User: What surface does my minibinder cover on its target, an ESAT-6-like protein from Actinomycetes?

Target: MRYEVDSVEVTQTAVRMRATIAAVEAEVSSMMGQLTALQSSWSGAASSAFAALAQEWKATQTQVETNLTNITEALDQVASEYASVEDLAVQTFSGS

Starting binder: SKEEIRRFFQRTVDDRERDDGSDDDIEVAITLLAGVIILLSNGDIDLAKRALRLANRLIRRAQ

Folding the sequences together gives this model.
């Protein structure tokens, strides 16, 4: 029971983190669109800064996906280690 | 360090909430969006949300 609850908590935490990060990504994409609509009104310096930011945002979206995968794999590894310890303890006691 | 980056963007958010009405709103908004990217990568989601809200306010004010 306790190990089952811990495994559920790990999974729920990973799902919540991914959903939150995806929501923030969507908000940044919406704001990038709003900035693009205003770009014709900007100085050359502001336009150049925006172009650099847009390039960085594309790279960041890829990095965020990688980070989410890494976090999920780390959480899955922890859950797998708990399951392996639980299985060993059951075998030890039941093999009396 | 992650703490130094967090403090920099916390200070930026605090300063813009105090000092309103600047002709550099678009440049500050771009800086805040770059900050959101860094803060998300570091797992500082709460500060990233605050920076995003401020950037949105500055963009709307510049329209």
């Amino acid at each position: 029971m306790r190990y089952e609850v811990d495994s559920v908590e790990v999974t729920q935490t990973a799902v919540r983190m991914r959903a939150t990060i995806a929501a923030v990504e969507a908000e940044v994409s919406s704001m990038m669109g709003q900035l693009t609509a205003l770009q014709s009104s900007w100085s050359g310096a502001a336009s150049s800064a925006f172009a650099a930011l847009a390039q960085e945002w594309k790279a960041t979206q890829t990095q965020v996906e990688t980070n989410l995968t890494n976090i999920t794999e780390a959480l899955d590894q922890v859950a797998s280690e708990y399951a392996s310890v639980e299985d060993l303890a059951v075998q030890t006691f039941s093999g009396s | 360090s992650k703490e130094e980056i967090r403090r920099f963007f916390q200070r930026t958010v605090d300063d813009r909430e105090r000092d309103d009405g600047s002709d550099d709103d678009i440049e500050v908004a771009i800086t805040l969006l770059a900050g959101v990217i860094i803060l998300l990568s570091n797992g500082d989601i709460d500060l990233a949300k605050r920076a995003l809200r401020l950037a949105n306010r500055l963009i709307r004010r510049a329209q």

Reply: It covers a largely hydrophobic face of the target's helices. Binder helix 2 lies against target residues including W42, F50, L53 and W57, while helix 3 runs along the target from V24 to L38. All structures and binding outcomes here are computed predictions, not measurements. Each candidate is compared with the parent sequence, the best design so far.

User: Evaluate V28N+I45L+L52V in the binder: better, worse or equivalent?

Reply: Binder V28, in helix 2, has no stable contact. In helix 3, I45 grazes target T20 and I21, and L52 rests on target V24, E27, V28 and M31. The candidate is predicted to bind better and becomes the parent sequence. L45 settles against target M17, T20 and I21, while V52 keeps target E27 and M31. Binder L40 gains target W57, and binder A55 gains target M31. The helices may seat more snugly, though no single swap can take the credit.

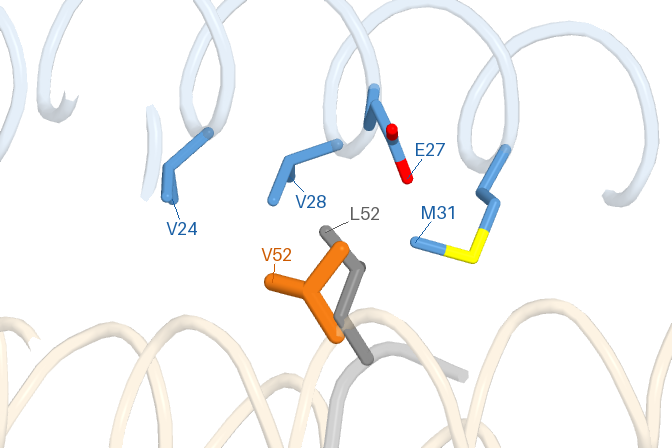
L52V near target V24, E27, V28 and M31, with the old side chain gray, the new one orange and target residues blue. These views use one predicted model apiece and draw its polar contacts as dashes; the description keeps to bonds found in a majority of the models.

User: Would ordering I26L+K49G+I59K give me a better binder?

Reply: Binder I26 touches target L35 and W42, K49 touches target T20, and I59 touches target M31, Q34 and L35. No, predicted binding is far worse, so the parent sequence stays. No reliable bound structure emerges. Lysine may be costly on a hydrophobic patch, and glycine may loosen helix 3.

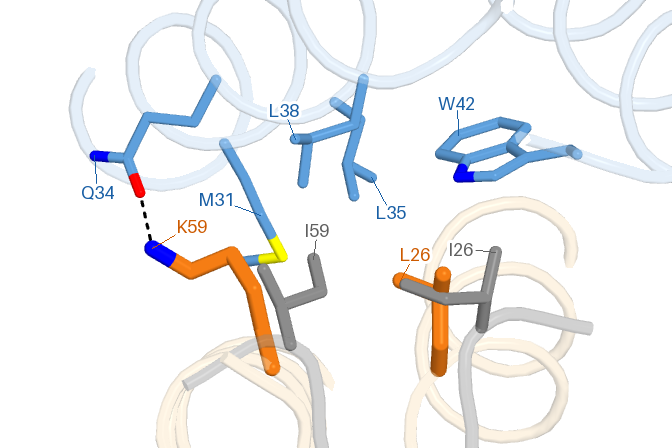
I59K+I26L near target M31, Q34, L35 and W42.

User: Does V36L+N56M+I59A gain or lose affinity?

Reply: Binder V36, in helix 2, brushes target V24 and V28, while binder N56 and I59 both lean on target M31. The candidate loses much of its predicted affinity and is dropped. Its placement is uncertain, but crowding at 36 or lost packing at 59 could contribute.

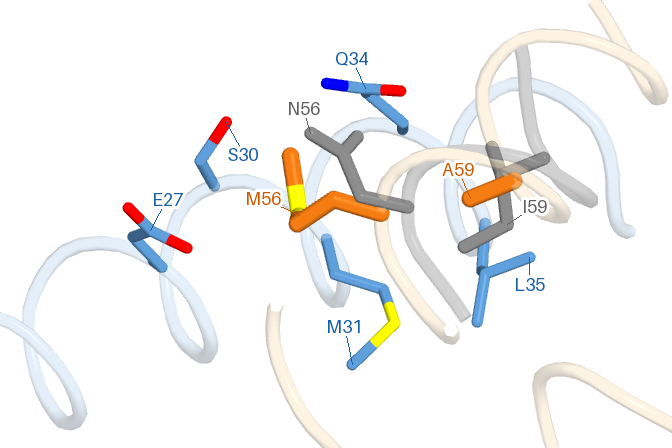
I59A+N56M near target M31, Q34 and L35.

User: Where does V36Y stand relative to the parent sequence?

Reply: This replaces only the valine that skims target V24 and V28. It falls far behind in predicted binding and is discarded. There is no dependable pose to inspect, but the aromatic ring is probably too bulky for this space.

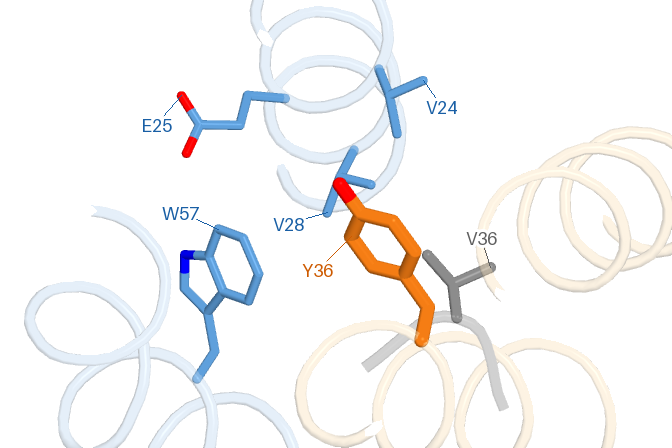
V36Y near target V24, V28 and W57.

User: Does V36L+K49H+N56Y make the binder weaker?

Reply: Besides that valine, it replaces binder K49 on target T20 and binder N56 on target M31. Yes, it is predicted to be far weaker, and the parent sequence stands. The complex cannot be modelled with confidence. Enlarging position 36 is again a suspect, although the other swaps may also hurt.

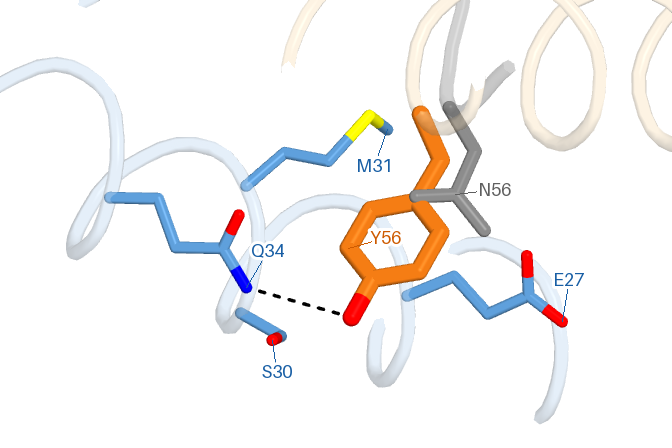
N56Y near target E27, S30, M31 and Q34.

User: Is S41R better, worse or equivalent?

Reply: Binder S41, in helix 2, only just reaches target T60 and N67. Predicted binding is better, and the swap is kept. R41 forms a salt bridge with target E56, and both hydrogen-bonds to and lies against target T60 and Q63. Arginine's length and charge likely engage polar groups beyond serine's reach.

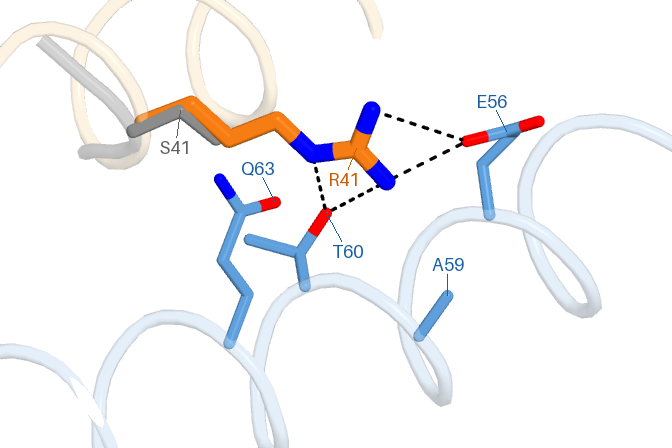
S41R near target E56, T60 and Q63.

User: Would R16E+L47F+N56R give me a better binder than I have now?

Reply: Binder R16 in helix 1 and L47 in helix 3 have no lasting contacts, while N56 sits on target M31. Yes, it is expected to bind better, and all three swaps carry forward. R56 keeps that contact and adds a salt bridge to target E27, though binder Q63 loses its hydrogen bond to target Q34. E16 and F47 stay off the interface. The new charge pair is a plausible cause, but is not tested alone.

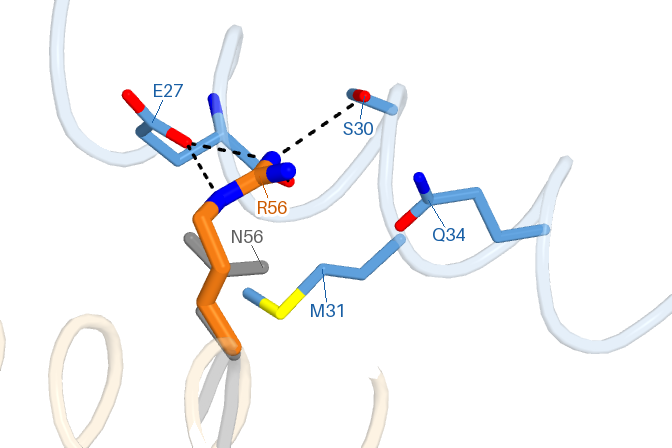
N56R near target E27, S30, M31 and Q34.

User: Explain whether I37A+R60D gains or loses affinity.

Reply: Binder I37, in helix 2, presses on target L53, E56, W57 and T60, while R60, in helix 3, has no regular partner. The candidate gains predicted affinity and becomes the parent sequence. A37 keeps target W57 and T60, and D60 grazes target Q34. Binder E27 and I30 pick up target A46 and L53, respectively. Helix 2 may settle differently, but either swap could be responsible.

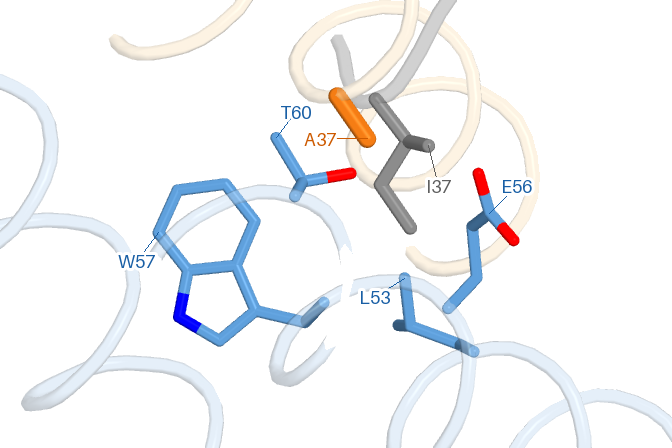
I37A near target L53, E56, W57 and T60.

User: Where does F8E+V13S+A37L stand?

Reply: Binder F8 and V13, in helix 1, do not engage the target, while A37 meets target W57 and T60. Predicted binding is about level with the parent sequence, which stays. L37 adds target L53 and E56, and the helix 1 swaps add no contacts. Touching more residues need not improve a design.

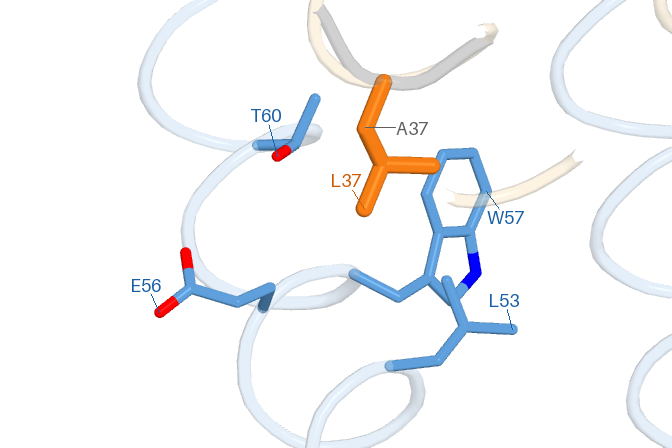
A37L near target L53, E56, W57 and T60.

User: Does D14R weaken binding?

Reply: Binder D14, in helix 1, has no consistent target contact. No, predicted binding is essentially unchanged, and the swap is not adopted. R14 finds no partner either, which probably explains why reversing the charge matters little, although binder E27 loses its packing against target A46.

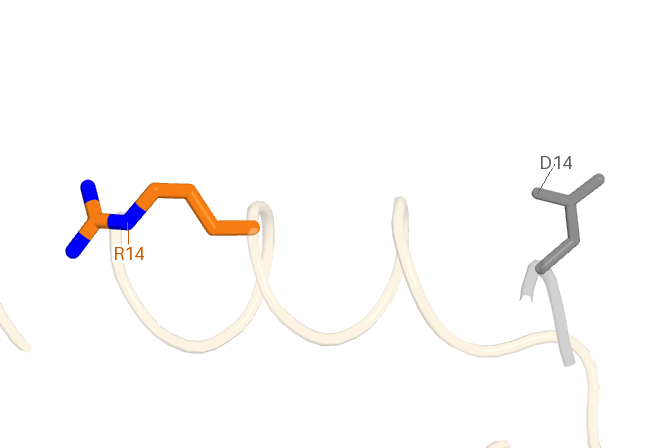
D14R, with the old binder laid onto the new pose and no target residue close enough to draw.

User: Evaluate Q10E+D20P against the parent sequence.

Reply: Binder Q10, in helix 1, and D20, in a loop, both lack stable target contacts. The candidate is roughly equivalent in predicted binding and is set aside. The new residues also stay clear of the target, likely the reason they are tolerated.

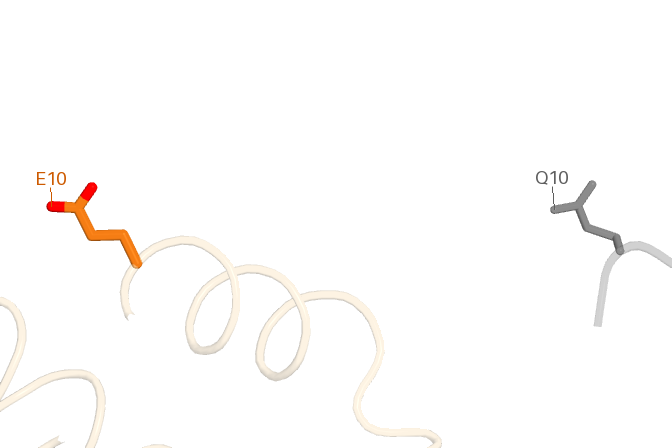
Q10E, with the old binder overlaid on the new pose and no target residue near enough to show.

User: Would ordering D23S+L33A+L45F get me a better binder?

Reply: Binder loop residue D23 grazes target S41. L33, in helix 2, nestles among target V28, M31 and L53, and L45 covers target M17, T20 and I21. No, it is predicted to be far worse and is dropped. S23 has no stable contact, A33 loses target V28, and F45 loses target T20. Helix 3 gains contacts elsewhere, but binder E27, I30 and A37 lose their packing on target A46, L53 and W57, respectively. Trimming L33 may unseat helix 2, though the swaps cannot be separated.

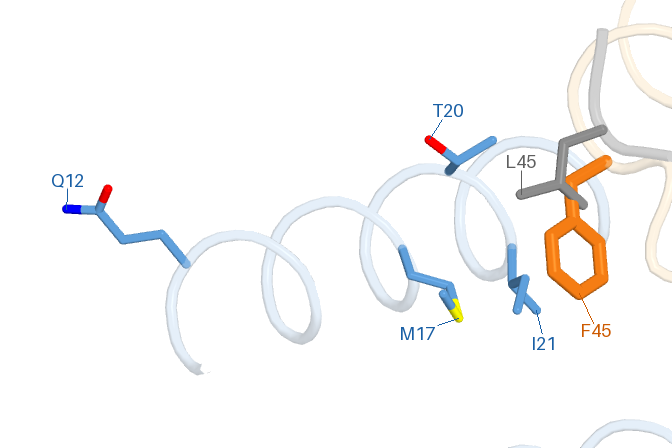
L45F near target M17, T20 and I21.

User: Does A37L+R56Q gain or lose affinity?

Reply: Binder A37 touches target W57 and T60, while R56 pairs with target E27 and rests on target M31. Neither: predicted affinity is about conserved, and the parent sequence remains. L37 again adds target L53 and E56. Q56 keeps target M31 and trades the salt bridge for a hydrogen bond to target Q34. Binder Q63 also bonds to that glutamine, and binder R41 gains a backbone hydrogen bond with target N67. These additions may offset the missing charge pair.

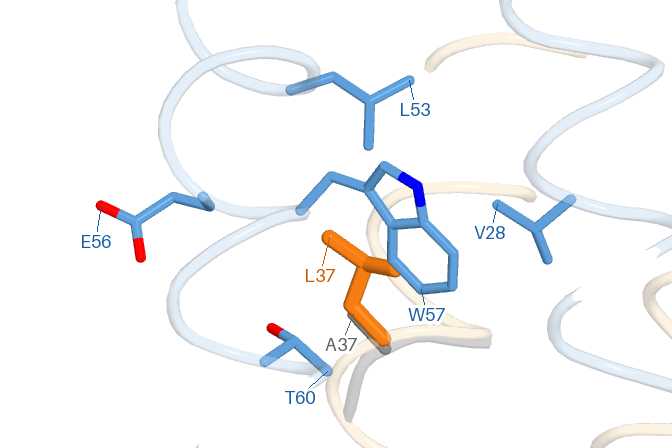
A37L near target V28, L53, E56, W57 and T60.

User: Where does K49R stand in binding the target?

Reply: Binder K49, in helix 3, lies against target T20. The candidate is predicted to be about level with the parent sequence, so lysine stays. R49 makes the same contact, suggesting that either long, positive side chain serves.

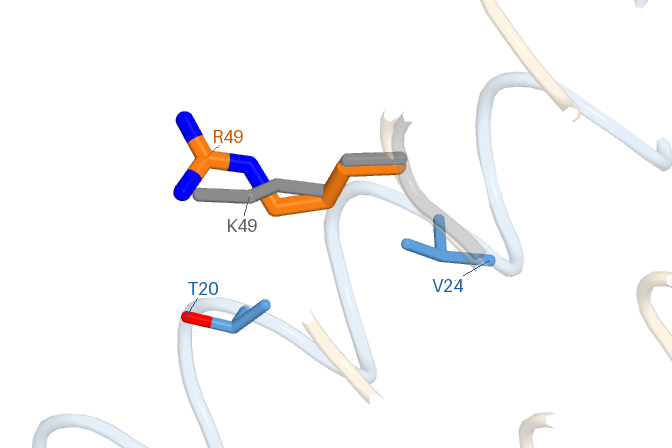
K49R near target T20 and V24.

User: Does V36L+R41M make a weaker binder?

Reply: Binder V36 lightly touches target V24, V28 and W57, while R41 pairs with target E56 and hydrogen-bonds to target T60. Yes, modelled binding is far weaker, and both swaps are discarded. M41 lies on target Q63 without those polar links, L36 merely brushes target V24 and V28, and binder A37 loses target W57, though binder V52 gains target V24. Losing arginine and enlarging position 36 may both contribute.

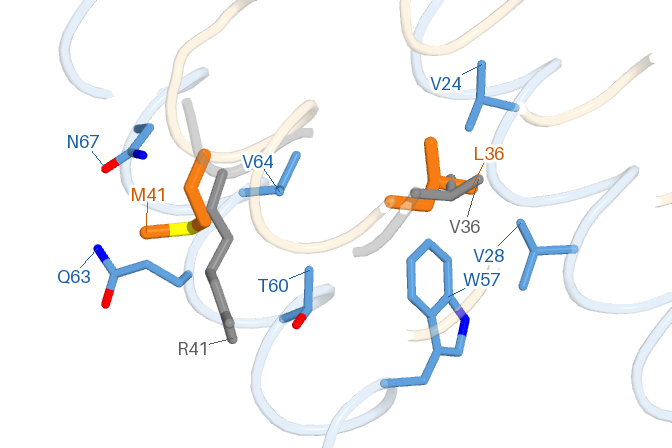
R41M+V36L near target V24, V28, W57, T60 and Q63.

User: Evaluate A51L+I59V: better, worse or equivalent?

Reply: In helix 3, binder A51 has no lasting contact, and I59 covers target M31, Q34 and L35. Predicted binding is better, making this the parent sequence. V59 keeps the same partners and L51 gains none, while binder V52 loses target M31 and binder Q63 loses target L38. The contacts do not explain the improvement.

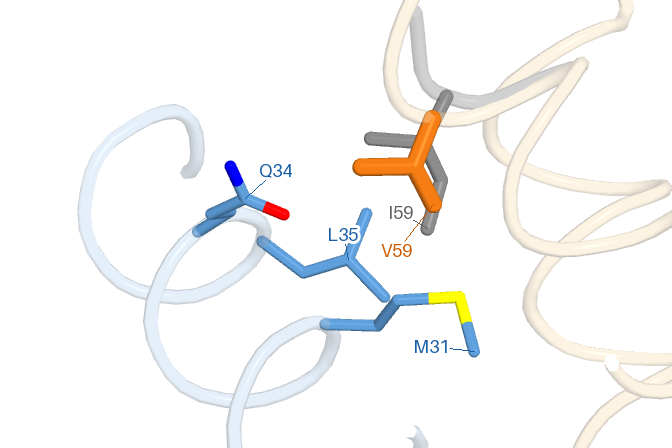
I59V near target M31, Q34 and L35.

User: Would ordering E27D improve on what I have?

Reply: Binder E27, in helix 2, now only skims target S43 and A46. No, predicted binding is about equivalent, so glutamate stays. D27 just brushes target A46, suggesting that this marginal contact tolerates a shorter acid.

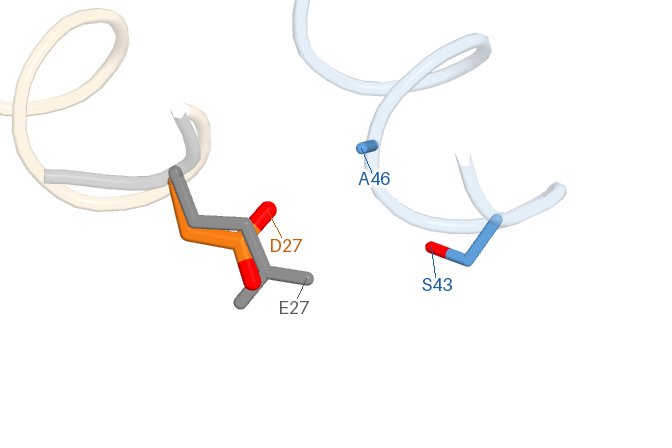
Binder E27D near target S43 and A46.

User: Which design is best overall?

Reply: The one carrying V28N+I45L+L52V, S41R, R16E+L47F+N56R, I37A+R60D and A51L+I59V. It is predicted to bind far better than the start, with a confidently modelled interface.

Final binder: SKEEIRRFFQRTVDDEERDDGSDDDIENAITLLAGVAILLRNGDLDFAKRLVRLARRLVDRAQ

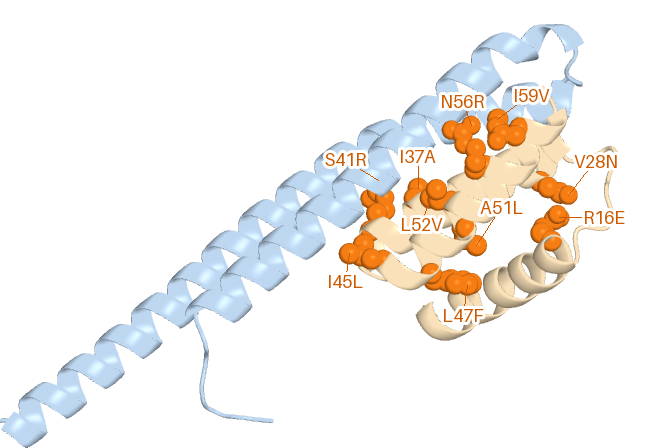
The final complex, with the target pale blue, the binder pale orange and side chains that differ from the start as orange spheres.

User: What does this target want from a binder?

Reply: The predictions favor a closely fitted hydrophobic core with polar partners at its edges. On binder helix 2, aliphatic I26, I30, L33 and L40 cover target W42, F50, L53, M31, V24 and W57. Alanine suffices at 37, where leucine also appears tolerated. On helix 3, L45 covers target M17, T20 and I21, lysine or arginine at 49 meets target T20, and compact V52, A55 and V59 follow the target from E27 to L35.

At the edges, the clearest preference is arginine at binder 41, facing target E56 and T60. Binder 56 seems to suit a long polar residue, either arginine reaching target E27 or glutamine reaching target Q34. Helix 1 shows little sign of mattering to the interface.

The predictions favor keeping binder 36 small: tyrosine alone is very damaging, and every candidate with leucine there fares far worse. On weaker evidence from combined swaps, they also argue against alanine at 33, methionine at 41, phenylalanine at 45, glycine at 49, and lysine or alanine at 59.